# Swapping residues in a minibinder against a rubrerythrin family protein

The target is a rubrerythrin family protein from Bacillota, possibly a single domain of it.

Target sequence: MKNAKRDITLNEKDSIEDMAQTERTLFYAFARALFKAERHETREMIWRGMERAARNVFFLEGLSDGAQRQ

Starting binder: MSLKELDKYELKKAYRKSQKEFIIEIAKTMVEYEILFGDPDDEDYQILKELLIEVFGMSPEQIEALKEMVKDGDEEDMFDFLDKF

Modelled complex:
């Protein structure tokens, strides 16, 4: 069990890049789960999770280095 | 004023809230499966449980507590609970 990753501090300890890396990790975990899931409802939830993670990565990277999101 | 830094702080808060919303959605689906199928060895149920454990670092006890809050239907309690780990 790892509290550092679950430490929802409103401080500046978590960089935007750390948060983006977390979302990349979620994306790959969801992709592995999608490979195994059989029910449409489960698969749709996992698809939504993957889509959310991808959008969050784009959002967070846009905040951190100006990835031309203009 | 340092609106840019305040905006970044507020955006981090919103991001974290979005993560908690998704964790809650997973728990709601687990409760639905438990009610509908009544089989704790159901493969899709276990997939969702493993996501909460491996990706979000929840213990089995924390997952059960969240599921009970889902059954109560009080989302504010669920958010409060998720802030504690």

All structures and outcomes here are computed predictions, untested by experiment.

## Round 1: E to L at position 32, F to L at 37, I to F at 47

Binder E32 sits near the like-charged target E41, F37 touches target R39, and I47 meets target A33, K36 and A37. Do these swaps damage binding?

Prediction: They do; binding suffers, and the starting binder remains the working design. L32 grazes target E41 and L37 keeps target R39. F47 moves onto target F30, A33 and I46, while binder L48 and L51 lose contacts. The ring may crowd its neighbours, though its effect is not isolated.

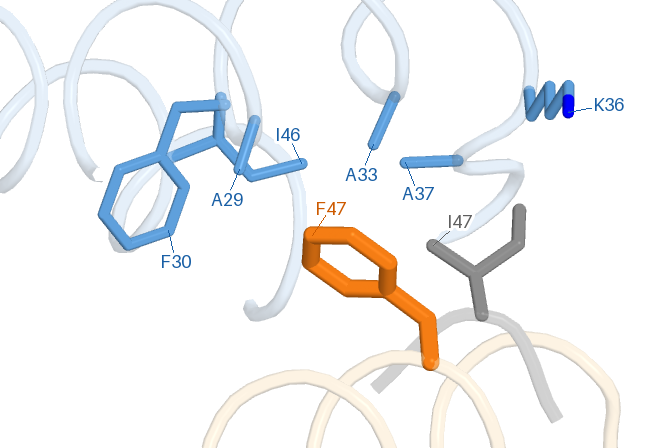
I to F at position 47, with the old side chain gray, the new one orange, and target residues including F30, A33 and I46 blue. Throughout, dashed lines are the polar contacts of just the one model drawn; the text goes by what most predictions agree on, which may be fewer bonds.

## Round 2: K to E at position 4

Binder K4, in a loop, has no lasting target contact. Keep or toss this swap, binding-wise?

Prediction: Either; binding is about the same. E4 finds no partner either, and K4 stays.

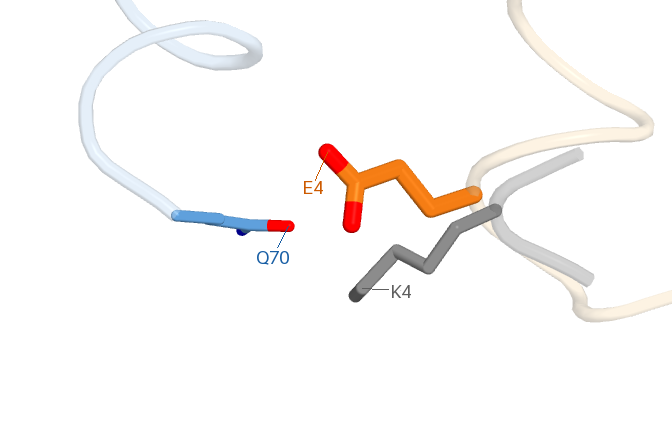
K to E at position 4, with target Q70.

## Round 3: E to D at position 5, T to N at 29

Binder E5 has no steady partner, while T29, in the first helix, rests on target M45. Does this variant gain or lose affinity?

Prediction: It loses affinity and is dropped. D5 stays free and N29 still meets target M45, but binder L48 loses target T42. The more polar asparagine may suit methionine less well.

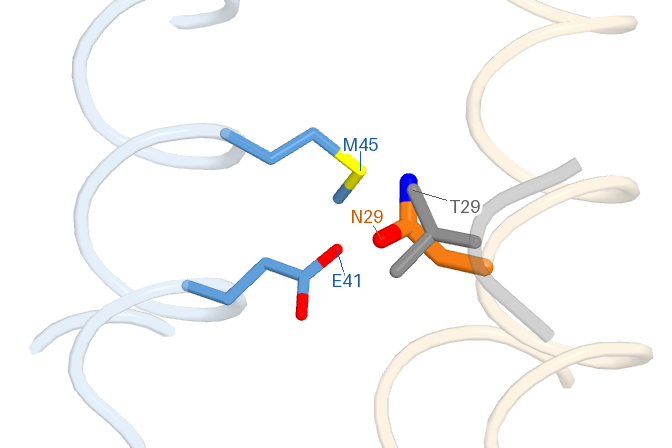
T to N at position 29, with target E41 and M45.

## Round 4: R to V at position 16, D to E at 42, I to Q at 47

Binder R16 has no steady partner, D42 forms a salt bridge with target R39, and I47 touches target A33, K36 and A37. Do these swaps harm binding?

Prediction: They do; binding weakens, so none is kept. V16 reaches target L10 and E42 preserves the bridge, but Q47 retains only target K36. Lost nonpolar contact with the alanines is a plausible cause.

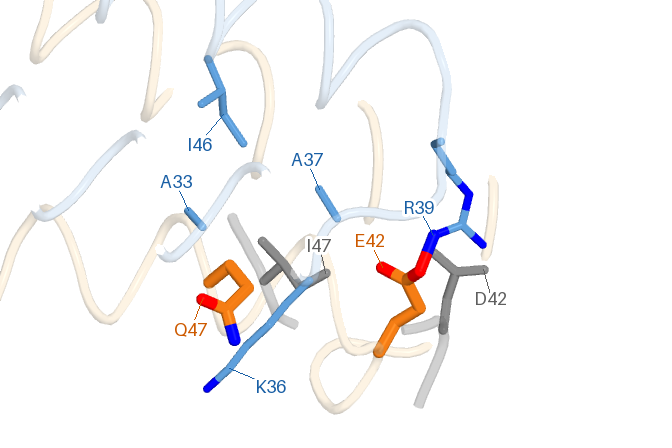
I to Q at position 47 and D to E at 42, with target A33, K36, A37 and R39.

## Round 5: F to H at position 22, L to M at 51, F to S at 85

Binder F22 lies against target F30, G49 and R52, and L51 against target A29, F30 and A33. F85 has no steady partner. Keep or toss?

Prediction: Either; binding holds, and the working design stands. H22 keeps the same partners, perhaps because it too is a flat ring. M51 loses target A29, S85 stays free, and binder T29 loses target M45.

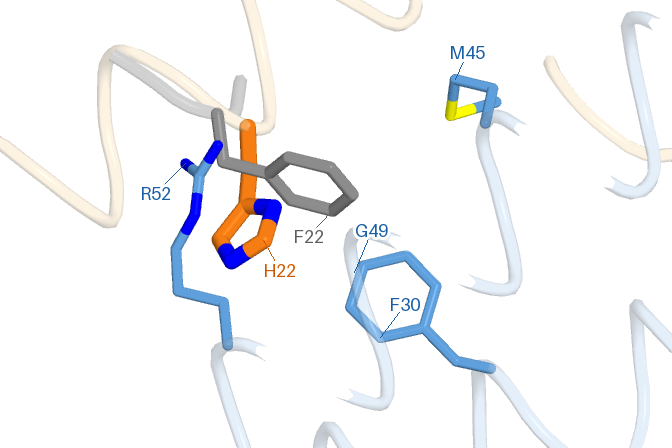
F to H at position 22, with target F30, G49 and R52.

## Round 6: Y to L at position 15, F to Y at 37, F to E at 85

Binder Y15 touches target M19, E23, N56 and L60, hydrogen bonding to E23. Binder F37 meets target R39, and F85 is free. Is affinity gained or lost?

Prediction: It is gained, and all three swaps enter the working design. The binder shifts, with L15 giving up target E23 but keeping its other partners. Y37 still meets target R39, and E85 is free. Leucine may fit better beside the nonpolar target M19 and L60, but no single swap can be credited.

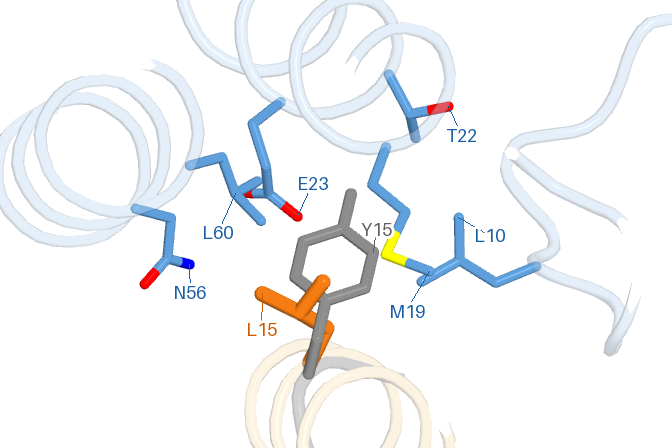
Y to L at position 15, with target M19, E23, N56 and L60.

## Round 7: K to E at position 4

Binder K4 now grazes target Q70. Does reversing its charge damage binding?

Prediction: It doesn't; binding is stable. E4 loses that touch, which apparently matters little. K4 stays.

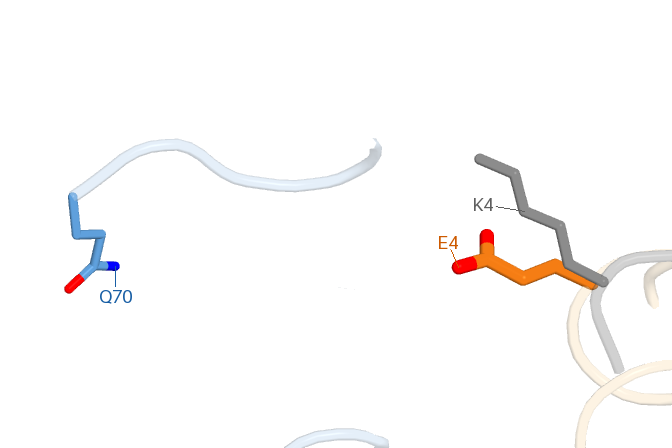
K to E at position 4, with target Q70.

## Round 8: D to Y at position 44

Binder D44, in the second helix, nestles against target A37, R39 and T42, hydrogen bonding to T42 and the backbone of E38 and R39. Keep or toss the swap?

Prediction: Toss; binding worsens sharply. Y44 touches only target T42, the binder shifts, and its E25 loses a salt bridge to target R48. A bulky ring probably cannot replace a small carboxylate that accepts hydrogen bonds from this target loop.

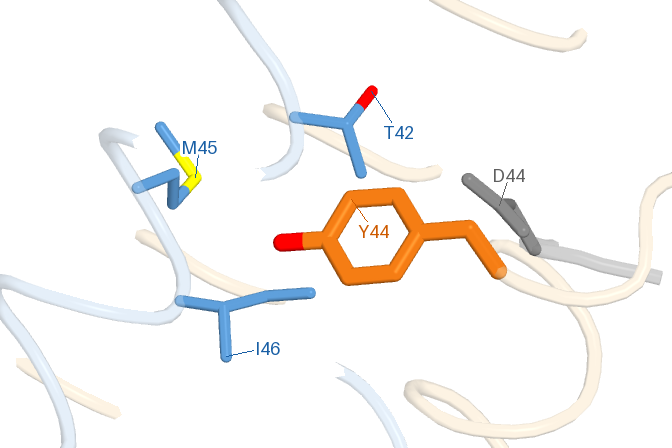
D to Y at position 44, with target T42, M45 and I46 and the old binder overlaid on the new pose.

## Round 9: E to A at position 25, Y to F at 33, E to D at 54

Binder E25 touches target M45 and pairs with R48. Binder Y33 rests on target R39 and hydrogen bonds to T42, while binder E54 is free. Does affinity rise or fall?

Prediction: It falls, and the swaps are dropped. A25 keeps only target M45, F33 touches target R39 and E41, and D54 stays free. Losing the tyrosine hydroxyl's bonds, the salt bridge, or both may be responsible.

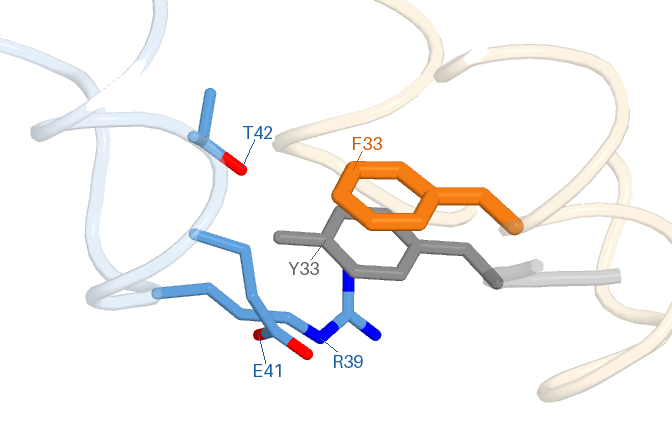
Y to F at position 33, with target R39, E41 and T42.

## Round 10: E to D at position 25

Binder E25 meets target M45 and R48. Does shortening it damage binding?

Prediction: It doesn't; binding is stable, and E25 stays. D25 only brushes target M45 and lacks the salt bridge. The bridge thus seems dispensable, pointing to the Y33 hydroxyl as the likelier loss in round 9.

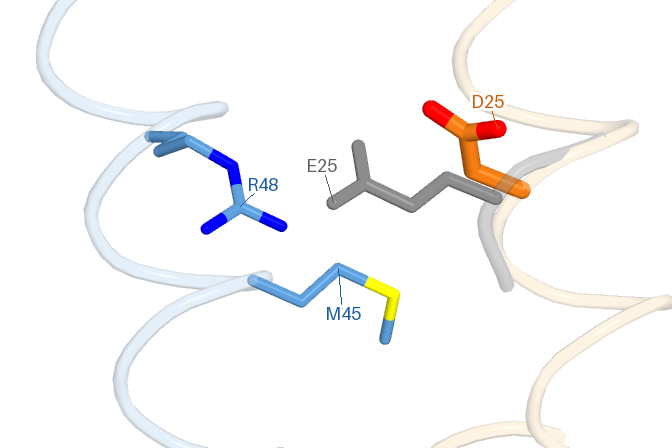
E to D at position 25, with target M45 and R48.

## Round 11: D to L at position 42, D to A at 44

Binder D42 pairs with target R39, and D44 hydrogen bonds to target E38, R39 and T42. Keep or toss these swaps?

Prediction: Toss; binding worsens greatly. The binder can no longer be placed reliably, so its contacts are unknown. Neither new side chain can hydrogen bond, which probably releases the target loop.

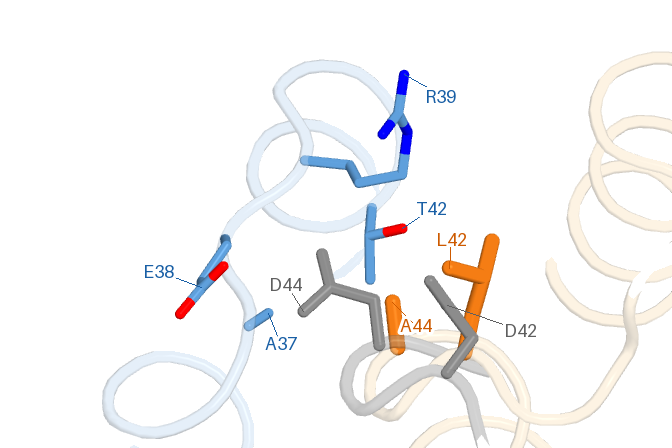
D to L at position 42 and D to A at 44, with target E38, R39 and T42.

## Round 12: K to L at position 8

Binder K8, early in the first helix, leans on target I16. Does the variant gain or lose affinity?

Prediction: It gains affinity and becomes the working design. L8 touches target E12 as well as I16, and binder K12 gains a hydrogen bond to target S15. Leucine likely gives the isoleucine a better nonpolar partner.

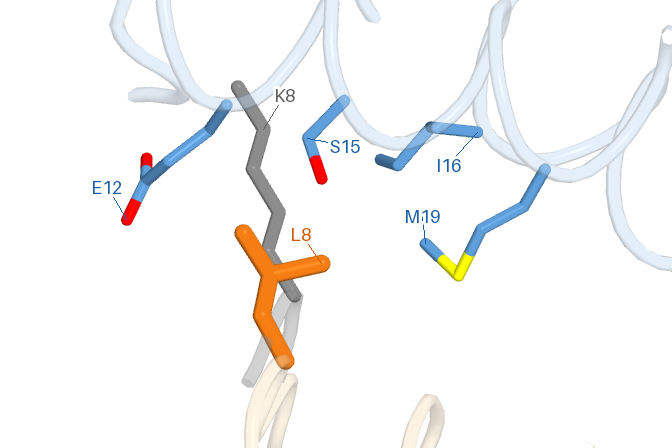
K to L at position 8, with target E12, S15 and I16.

## Round 13: L to E at position 11, V to L at 55, F to M at 56

Binder L11 touches target M19 and F59, V55 touches target L26, and F56 touches target L26 and F30. Do these swaps damage binding?

Prediction: They do; binding suffers, and none is kept. The binder shifts and L55 adds target F30, but E11 retains only target F59 and M56 disengages. Charge on a nonpolar patch and the missing ring could both contribute.

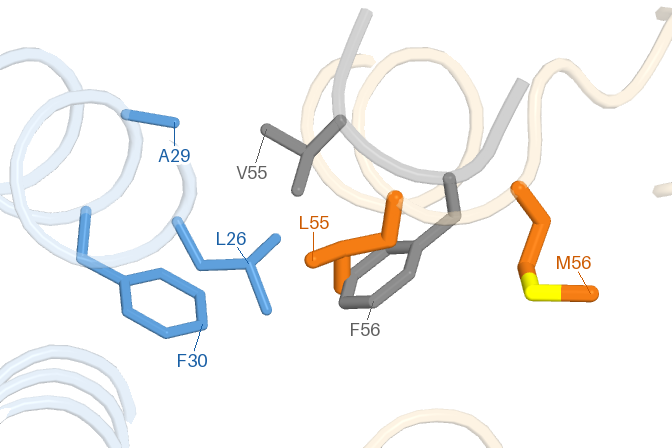
V to L at position 55 and F to M at 56, with target L26, A29 and F30.

## Round 14: K to E at position 4, Y to N at 37, D to P at 42

Binder K4 now touches target K5, while binder Y37 and D42 hold target R39 by a hydrogen bond and a salt bridge. Keep or toss?

Prediction: Toss; binding worsens. E4 still meets target K5, but N37 hardly reaches target R39 and P42 lets go. Since E4 alone is neutral in earlier rounds, the loosened hold on the arginine is the likelier cause.

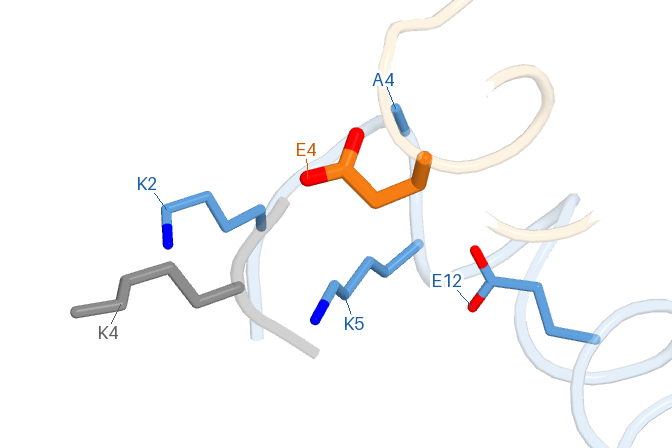
K to E at position 4, with target K2, A4 and K5 and the old binder overlaid on the new pose.

## Round 15: S to Q at position 18, Q to R at 19

Binder S18 hydrogen bonds to target R52, and Q19 skims target T22, E23 and L26. Is affinity gained or lost?

Prediction: It is gained, and both swaps join the working design. Q18 lies along target R52 and hydrogen bonds to target N56, while R19 has no steady partner. Glutamine's longer reach may explain the gain, though neither swap is tried alone.

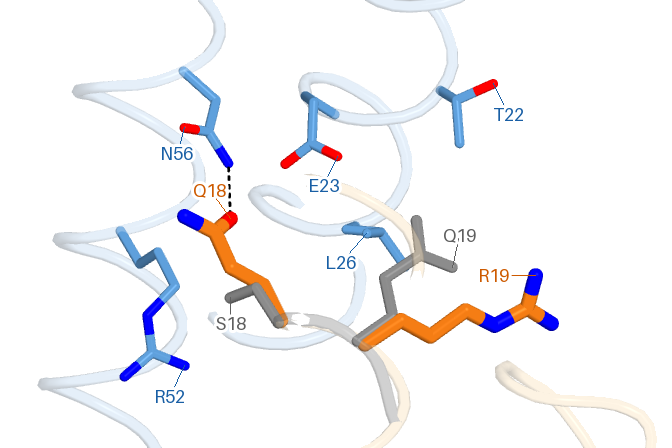
S to Q at position 18 and Q to R at 19, with target E23, R52 and N56.

## Round 16: E to G at position 50

Binder E50 forms a salt bridge with target K36. Does this swap damage binding?

Prediction: It doesn't; binding is stable. G50 loses the bridge, which may add little because water competes for such charges. E50 stays.

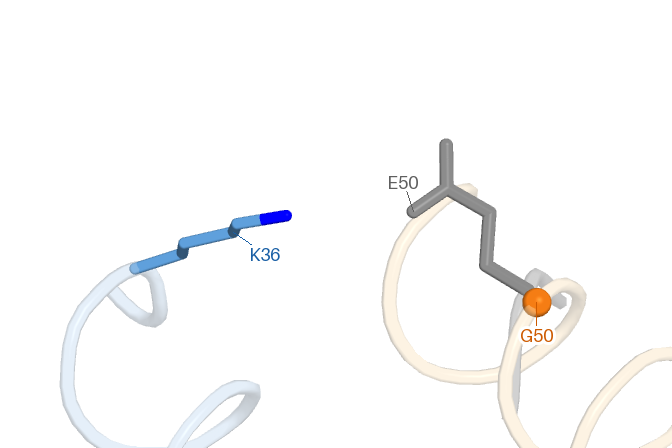
E to G at position 50, with target K36.

## Round 17: L to M at position 51

Binder L51 rests on target F30 and A33. Keep or toss the swap?

Prediction: Either; binding is essentially unaffected. M51 adds target I46, but the two nonpolar chains seem interchangeable. L51 stays.

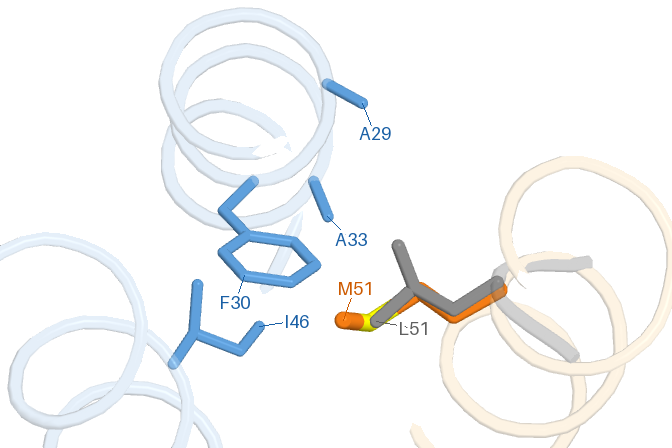
L to M at position 51, with target F30, A33 and I46.

## Round 18: L to I at position 8

Binder L8 touches target E12 and I16. Does affinity rise or fall?

Prediction: Neither; affinity is about the same. I8 adds target M19, yet probably offers much the same nonpolar surface. L8 stays.

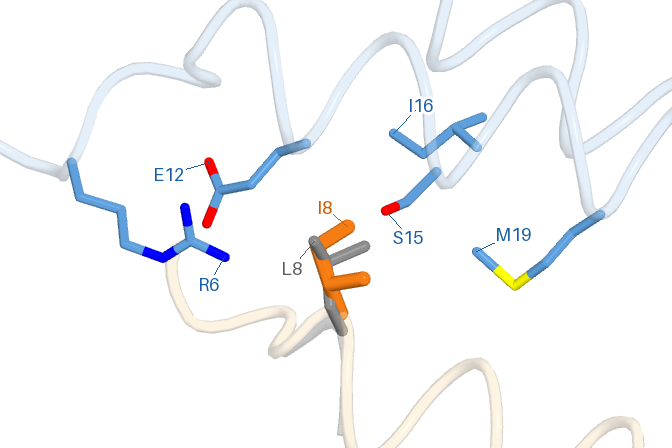
L to I at position 8, with target E12, I16 and M19.

## Round 19: L to I at position 3

Binder L3 lies in a loop without lasting target contact. Does the swap harm binding?

Prediction: It doesn't; binding is stable, presumably because I3 is equally uninvolved. L3 stays.

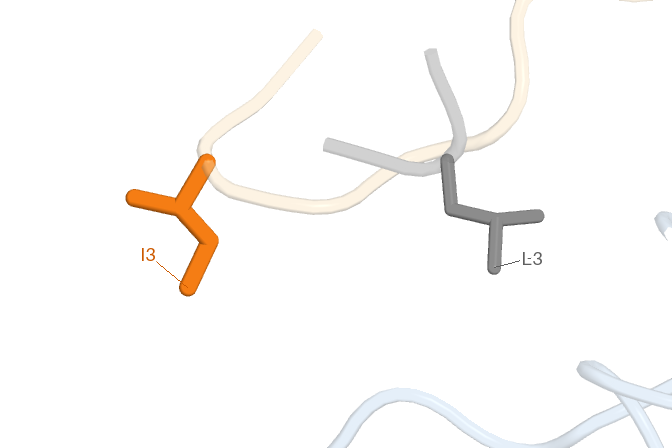
L to I at position 3, with the old binder overlaid on the new pose and no target residue close enough to draw.

## Which design comes out best?

The best design carries L8, L15, Q18, R19, Y37 and E85 from rounds 6, 12 and 15. It is predicted to bind far better than the start, with a confidently modelled interface.

Final binder: MSLKELDLYELKKALRKQRKEFIIEIAKTMVEYEILYGDPDDEDYQILKELLIEVFGMSPEQIEALKEMVKDGDEEDMFDFLDKE

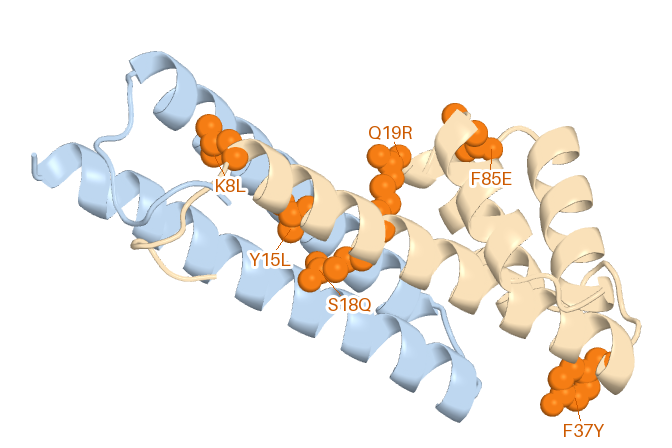
The final complex, with the target pale blue, the binder pale orange and the changed side chains as orange spheres.

## What does this target want from a binder?

The predictions favor a polar grip around target R39 and T42. Aspartate at binder position 44 has the clearest support, with grouped swaps suggesting an acid at 42 and tyrosines at 33 and 37.

Along the target helices, they favor mostly nonpolar binder residues: leucine or isoleucine at 8, leucine or methionine at 51 and, less certainly, leucines at 11 and 15, a ring at 22, isoleucine at 47 and phenylalanine at 56. Glutamine at 18 supplies a hydrogen bond to target N56. The salt bridges from binder 25 and 50 each appear optional.

Above all, the predictions argue against a bulky ring at binder 44 or removing the acids at 42 and 44 together. More tentatively, they disfavor charge at 11, asparagine at 29 or 37, and a polar or aromatic residue at 47.